Substitutions in an antibody Fv against the OCT domain of Obg

The surface covered by the binder lay across helices, strands and loops of the OCT domain of the GTPase Obg from Anoxybacillus flavithermus. Its helical part mixed hydrophobic and charged side chains, while the strands and the end of the chain carried aromatic, aliphatic and acidic ones.

Target sequence: KLEKEEAPFHITRDDDGTFILSGEKIEKLFKMTDFSREESVRRFARQLRSLGVDDALRARGAKDGDIVKLLNYEFEFVD

Starting Fv: VH: QVQLQQSGPELVRPGVSVKISCKGSGYLFVSDSMHWVKQSHAESLEWIGVINPILFRSNYNQKFKDKATMTVDISSSTAYLELARLTSEDSAIYYCARTSVGLYSLDYWGQGTLVTVSS VL: DIVMTQTPKFLLVSAGDKVTITCKASQSVDTVLTWYQQKPGQSPKLLIYYANKLYAGVPDRFTGSGYGTDFTFTISTVQAEDLAVYFCQQKESRPRTFGGGTKVEIK

A model of the two together, with the target as the first chain:
Amino acid sequence: KLEKEEAPFHITRDDDGTFILSGEKIEKLFKMTDFSREESVRRFARQLRSLGVDDALRARGAKDGDIVKLLNYEFEFVD
Amino acid sequence: QVQLQQSGPELVRPGVSVKISCKGSGYLFVSDSMHWVKQSHAESLEWIGVINPILFRSNYNQKFKDKATMTVDISSSTAYLELARLTSEDSAIYYCARTSVGLYSLDYWGQGTLVTVSS
Amino acid sequence: DIVMTQTPKFLLVSAGDKVTITCKASQSVDTVLTWYQQKPGQSPKLLIYYANKLYAGVPDRFTGSGYGTDFTFTISTVQAEDLAVYFCQQKESRPRTFGGGTKVEIK
Repeated sequence: KLEKEEAPFHITRDDDGTFILSGEKIEKLFKMTDFSREESVRRFARQLRSLGVDDALRARGAKDGDIVKLLNYEFEFVD
Repeated sequence: QVQLQQSGPELVRPGVSVKISCKGSGYLFVSDSMHWVKQSHAESLEWIGVINPILFRSNYNQKFKDKATMTVDISSSTAYLELARLTSEDSAIYYCARTSVGLYSLDYWGQGTLVTVSS
Repeated sequence: DIVMTQTPKFLLVSAGDKVTITCKASQSVDTVLTWYQQKPGQSPKLLIYYANKLYAGVPDRFTGSGYGTDFTFTISTVQAEDLAVYFCQQKESRPRTFGGGTKVEIK
């Protein structure tokens, strides 16, 4: 039995062009983040960068101003 | 209710720097990017750039790349615009405005900060 | 940079008149075009997003249309309170650029 290593996140695109970030690891990091505290948000940003989320979005054609969704949270991609 | 409250007017001499603040309230500060816009006169709006508080990424209009620096302080829900080496051409009203992600538009604007550079 | 050419620059009209303002983009911005209103002494206010969608609370006398490079903003029956400068802005490409504005005055 060969088991595939699960990617740390997945990117899909919905019908209106929104990039959907998903995956157990990235969703857990998001849920643990206190978005009212700067050091918590900076840690989350570093974790996303370390996982290669920015590069993966660019590789999928994300450009400045495109919408990215992670769970119930939407934000603007800034390149 | 969403509000963006900017710091008061600045009267400065050429060559110095100023730092303008923009405090957001009534929404989750990190949920929307903050934009800065310069208004030199009634019919002149120029986009300076955008800062994303959740990813700590900024994108600047090339025209302002060596003039403006955008930062955020998430703990105080405040965005900042610093303008360096001011000249008379920098005299303007500076606005912060947030992106409504679902609308792809600047739905709430600060009241503006007048910067006057005089010799 | 995408240049947004906004015409006319100035309109002097009577209450009840139809106002038409045009923005032309130097290259396609699809439907990612926004119209703002700035009354004297105030910050800009969002009127229309995505070329033709009315922002909440904006009266329906304001309409927008267009796609690609040619966009039109219309006030069907202008009111005295509509005295303002109107701006288009594209968000399709960096840097985001505004039109040069149209000042609307009421006789």

All structures and binding outcomes here were predicted by modelling the two proteins together, and none was measured. Numbering runs sequentially along each chain, with binder residues marked heavy or light. Each trial was built on and compared with the parent, the best design up to that point.

Trial 1 combined heavy V50F in CDR-H2 with light R94E in CDR-L3, and computed binding went down. One substitution added aromatic bulk and the other reversed a charge. Neither the parent nor the variant could be placed reliably on the target, so contacts offered no explanation. Both were dropped.

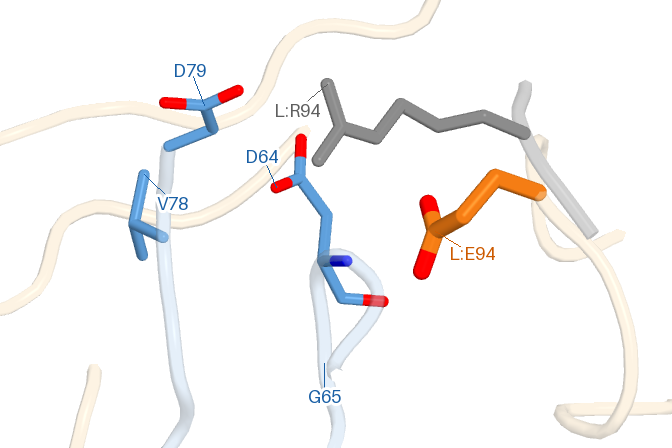
Light R94E is shown with the old side chain in gray, the new one in orange, and target Asp64, Gly65, Val78 and Asp79 in blue. Only one of the repeated predictions is pictured each time, with dashes for its possible hydrogen bonds; only those that persist from model to model count as bonds in the text.

Trial 2, heavy N59R in CDR-H2, lowered computed binding. A short neutral amide became a long cationic side chain, but with both complexes uncertain, no interaction could be blamed. Heavy Asn59 stayed.

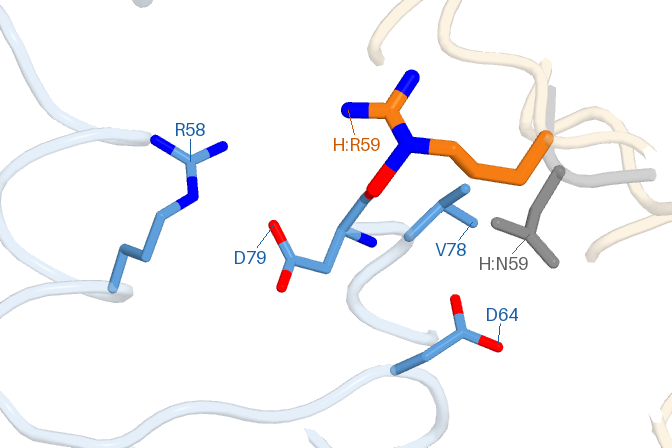
Heavy N59R is shown with target Arg58, Asp64, Val78 and Asp79.

Trial 3 made heavy L28F in CDR-H1, and computed binding went up. The Fv now took a well-defined position, with heavy Phe28 against target Phe35 and Tyr73. A broad ring probably fitted this aromatic pair better than branched leucine did. This design became the parent.

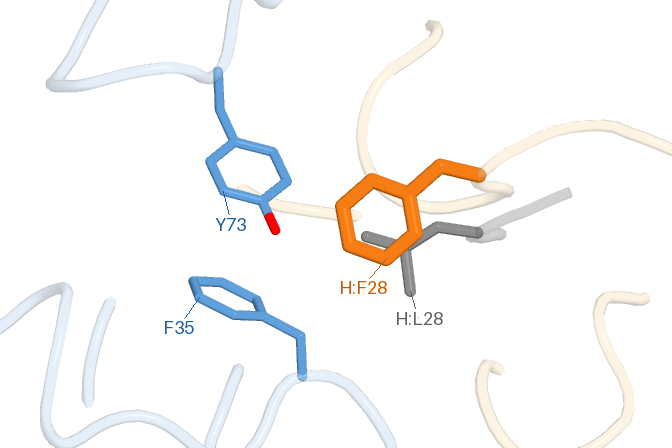
Heavy L28F is shown with target Phe35 and Tyr73.

Trial 4 paired heavy S31Q in CDR-H1 with heavy R57K in CDR-H2, leaving computed binding about level. Heavy Ser31 had only grazed target Glu74, Phe75 and Glu76, whereas glutamine rested on target Tyr73. Like the arginine, heavy Lys57 formed a salt bridge with target Asp54, touched target Val78 and lay near the like charge of target Arg58, but it lacked the hydrogen bond to the Val78 backbone. Heavy Leu55 gained contact with target Leu48. Gains and losses may have cancelled, and neither substitution was kept.

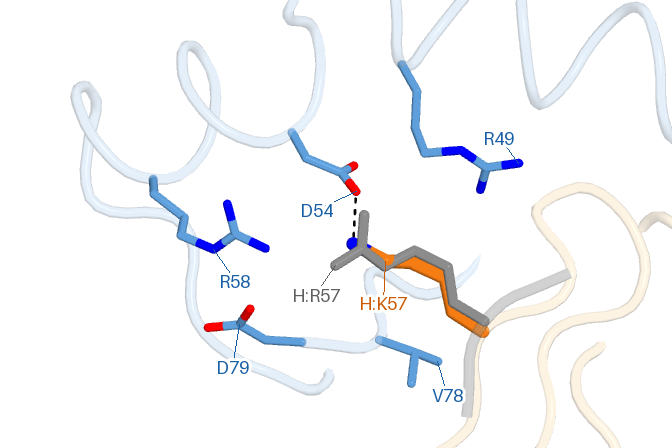
Heavy R57K is shown with target Asp54, Arg58 and Val78.

With heavy N59K in trial 5, computed binding fell. The asparagine had lightly touched target Asp64, Val78 and Asp79, and with lysine the complex became uncertain. Since arginine had also fared poorly, a long cationic side chain seemed ill suited here despite the nearby acids. The parent was unchanged.

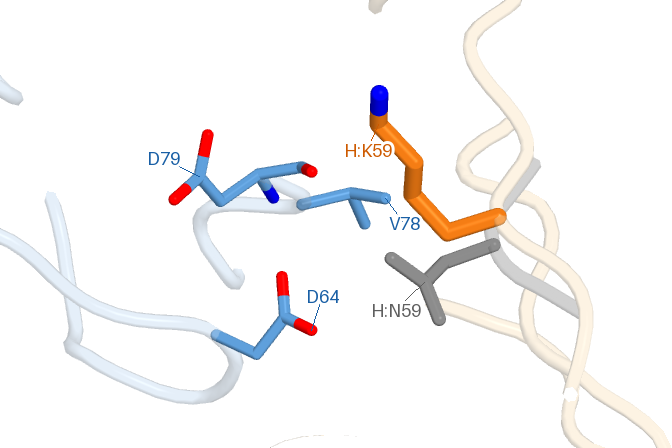
Heavy N59K is shown with target Asp64, Val78 and Asp79.

Trial 6 introduced heavy F28I and S33D in CDR-H1, and computed binding went down. In the parent, heavy Phe28 lay against target Phe35 and Tyr73, and heavy Ser33 hydrogen-bonded to target Glu76. The variant had no dependable placement. Losing the ring could have been responsible, as could setting one carboxylate beside another, and the trial did not separate them. Both substitutions were discarded.

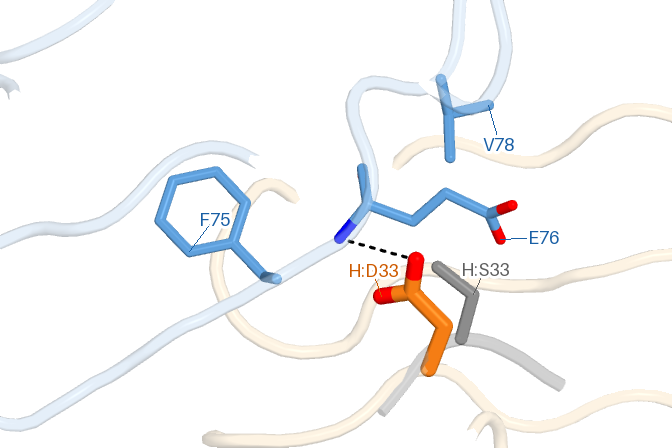
Heavy S33D is shown with target Phe75, Glu76 and Val78.

Trial 7 joined heavy R57K to heavy G102R in CDR-H3, and computed binding rose. Heavy Gly102 had scarcely reached target Ile67, while arginine formed salt bridges with target Asp16 and Glu74 and a hydrogen bond with target Thr18. Heavy Lys57 preserved the links to target Asp54 and Val78 and added packing against the aspartate. Heavy Asn59 gained a hydrogen bond to the backbone of target Asp79. The new charge pairs made heavy Arg102 the likelier contributor, although G102R was never tested alone. Both were carried forward.

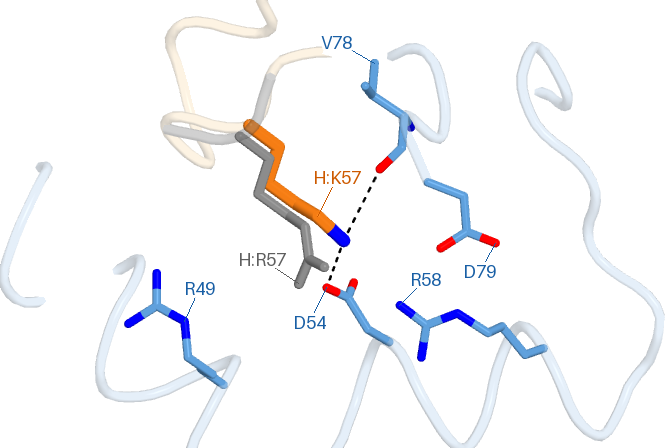
Heavy R57K is shown with target Asp54, Arg58, Val78 and Asp79.

In trial 8, heavy I54V and F56I in CDR-H2 sent computed binding down. Heavy Ile54 had nestled against target Phe35, Phe44 and Phe75, of which valine kept only Phe44, while picking up target Tyr73. Heavy Phe56 had covered target Glu38, Val41 and Arg42, but isoleucine merely brushed the last. Heavy Val30 and Ser31 gained contacts with target Tyr73, and heavy Ser33 lost its hydrogen bond to target Glu76. The smaller pair probably filled this surface less well, and neither was retained.

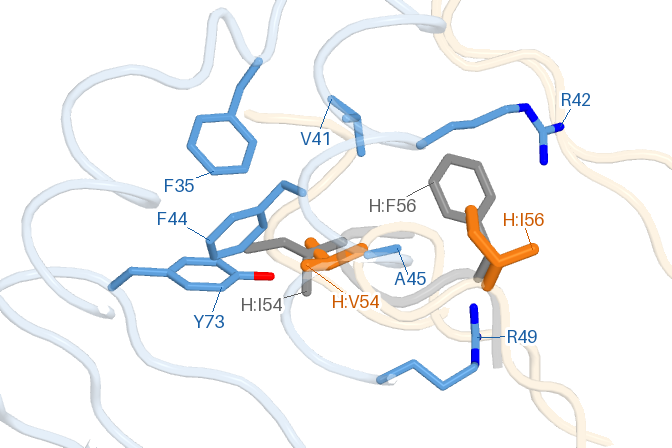
Heavy I54V and F56I are shown with target Phe35, Val41, Arg42, Phe44 and Tyr73.

Trial 9 made light L54R in CDR-L2, and computed binding hardly moved. Neither side chain had lasting contact with the target. Elsewhere, heavy Val101 lost its packing against target Glu74 and light Arg96 its salt bridge with target Glu76, at no evident cost. The parent stood.

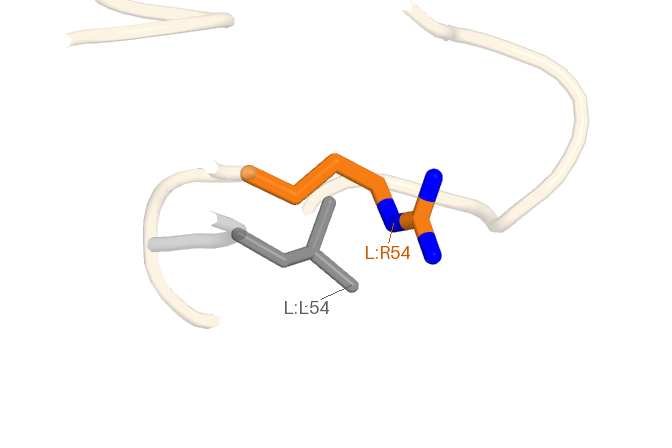
Light L54R is shown, with no target residue close enough to draw.

After heavy R102W in trial 10, computed binding dropped sharply. The arginine had engaged target Asp16, Thr18 and Glu74, and with tryptophan no reliable complex emerged. Because glycine had earlier allowed a defined complex without those bonds, the bulky indole probably did harm beyond removing the charge. Heavy Arg102 remained.

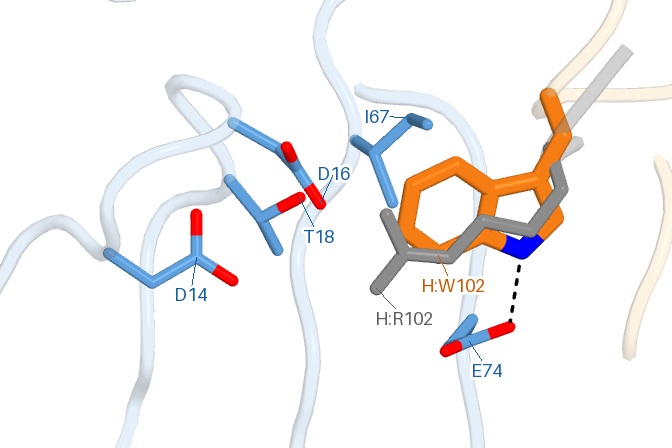
Heavy R102W is shown with target Asp16, Thr18, Ile67 and Glu74.

Trial 11 tested heavy F56T, and computed binding went far down. The ring had lain along the helix at target Glu38, Val41 and Arg42, and without it the Fv's position became uncertain. Small, polar threonine presumably could not cover that surface, a reading consistent with isoleucine's poor reach in trial 8. The phenylalanine was kept.

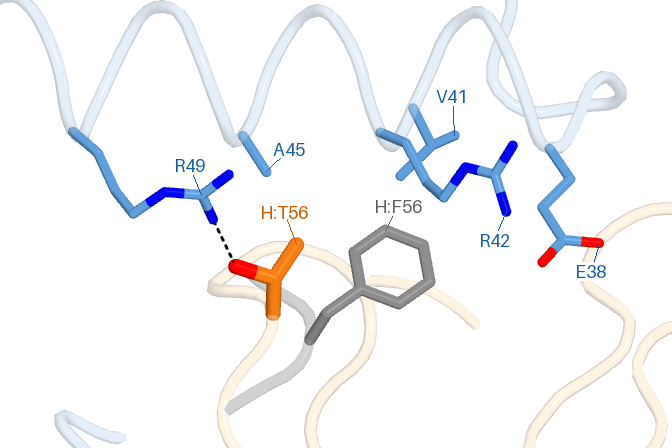
Heavy F56T is shown with target Glu38, Val41, Arg42 and Ala45.

Trial 12, heavy T99F in CDR-H3, raised computed binding. Threonine had hydrogen-bonded to target Glu76. Phenylalanine packed against that residue instead, and heavy His35 supplied a new hydrogen bond to it. Heavy Leu55 also met target Ala45, and heavy Tyr104 bonded to the backbone of target Gly65. These gains apparently outweighed the loss of the bond from heavy Asn59 to target Asp79 and the salt bridge from heavy Arg102 to target Glu74. The variant became the parent.

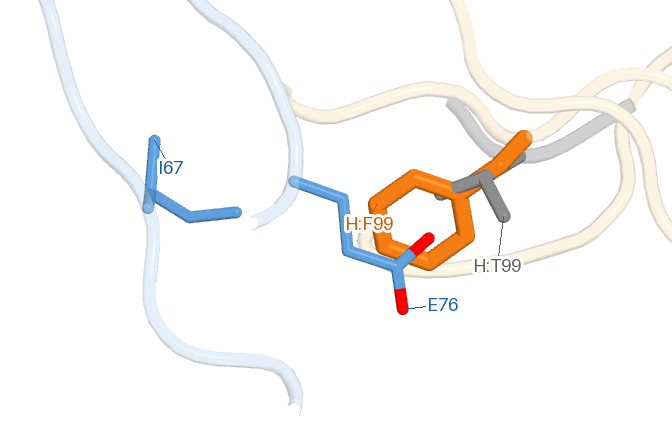
Heavy T99F is shown with target Ile67 and Glu76.

Trial 13 combined heavy S31G and I54L, and computed binding went up. Glycine, like serine, made only glancing contact. Leucine kept isoleucine's partners, target Phe35, Phe44 and Phe75, while neighbouring heavy Leu55 gained target Leu48. The loops may have seated more comfortably, but these small changes did not show which substitution mattered. Both were adopted.

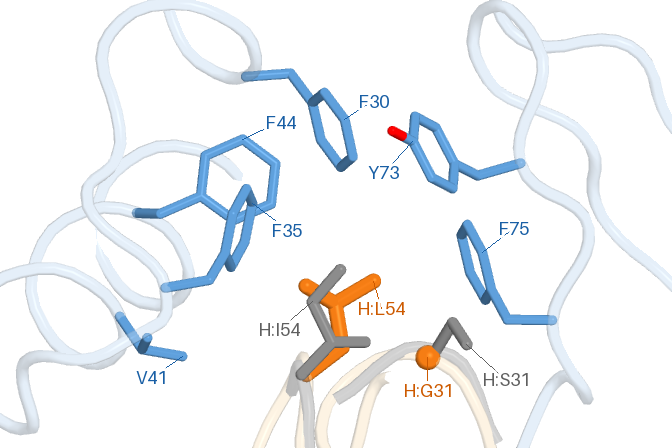
Heavy I54L and S31G are shown with target Phe35, Phe44, Tyr73 and Phe75.

Light D30S in CDR-L1, in trial 14, left computed binding essentially unchanged. Neither residue consistently touched the target, so the charge probably mattered little. The substitution was set aside.

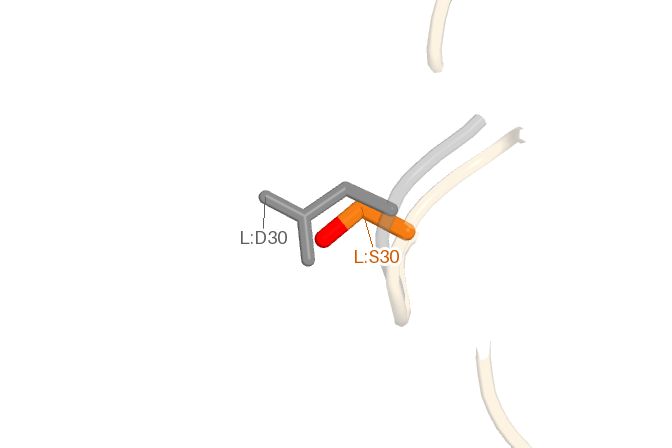
Light D30S is shown, with no target residue near enough to draw.

Trial 15 made light T31N, also in CDR-L1, and computed binding held about steady. One small polar side chain replaced another, with no persistent target contact before or after. The parent was retained.

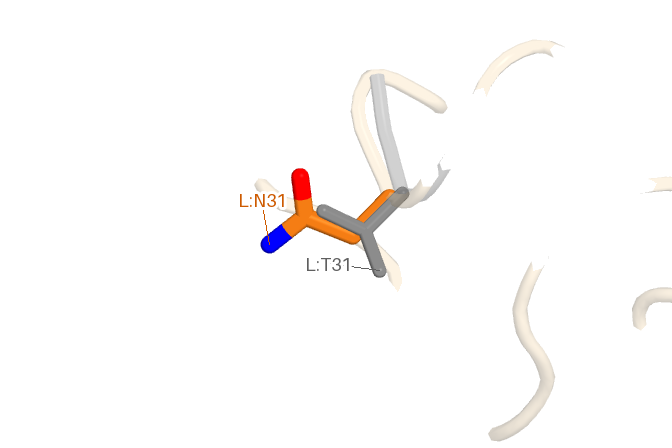
Light T31N is shown, with no target residue within drawing range.

The best design was that of trial 13, carrying heavy L28F, S31G, I54L, R57K, T99F and G102R with the original light chain. Its computed binding was far above that of the start, and its interface was predicted with confidence.

Final Fv: VH: QVQLQQSGPELVRPGVSVKISCKGSGYFFVGDSMHWVKQSHAESLEWIGVINPLLFKSNYNQKFKDKATMTVDISSSTAYLELARLTSEDSAIYYCARFSVRLYSLDYWGQGTLVTVSS VL: DIVMTQTPKFLLVSAGDKVTITCKASQSVDTVLTWYQQKPGQSPKLLIYYANKLYAGVPDRFTGSGYGTDFTFTISTVQAEDLAVYFCQQKESRPRTFGGGTKVEIK

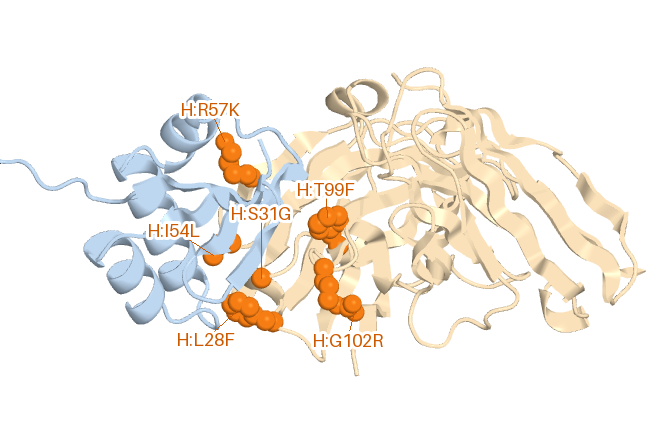
The whole final complex is shown with the target in pale blue, the binder in pale orange and the side chains that differ from the start as orange spheres.

Against this target, the predictions favored a hydrophobic patch built from the heavy chain. They preferred aromatic rings at heavy 28, against target Phe35 and Tyr73, and at heavy 56, along target Val41, Arg42 and Ala45. Leucine suited heavy 54, among target Phe35, Phe44 and Phe75, and heavy 55, beside target Ala45 and Leu48. On the strands, they favored phenylalanine at heavy 99 against target Glu76, with heavy Ser33 and His35 providing that acid's hydrogen bonds, while heavy Val101 and Tyr104 covered target Ile67.

Around this patch, the favored design paired heavy Lys57 with target Asp54 and light Arg96 with target Asp64, and neutral heavy Asn59 again bonded to the backbone of target Asp79. Arginine was the preferred residue at heavy 102, although its salt bridges were not among the final model's contacts. The predictions argued against long cations at heavy 59, tryptophan at heavy 102 and a small side chain at heavy 56. From paired substitutions only, they also cautioned against an acid at heavy 33 or light 94, a ring at heavy 50 and a smaller residue at heavy 54. Substitutions at light positions lacking target contact brought no predicted gain.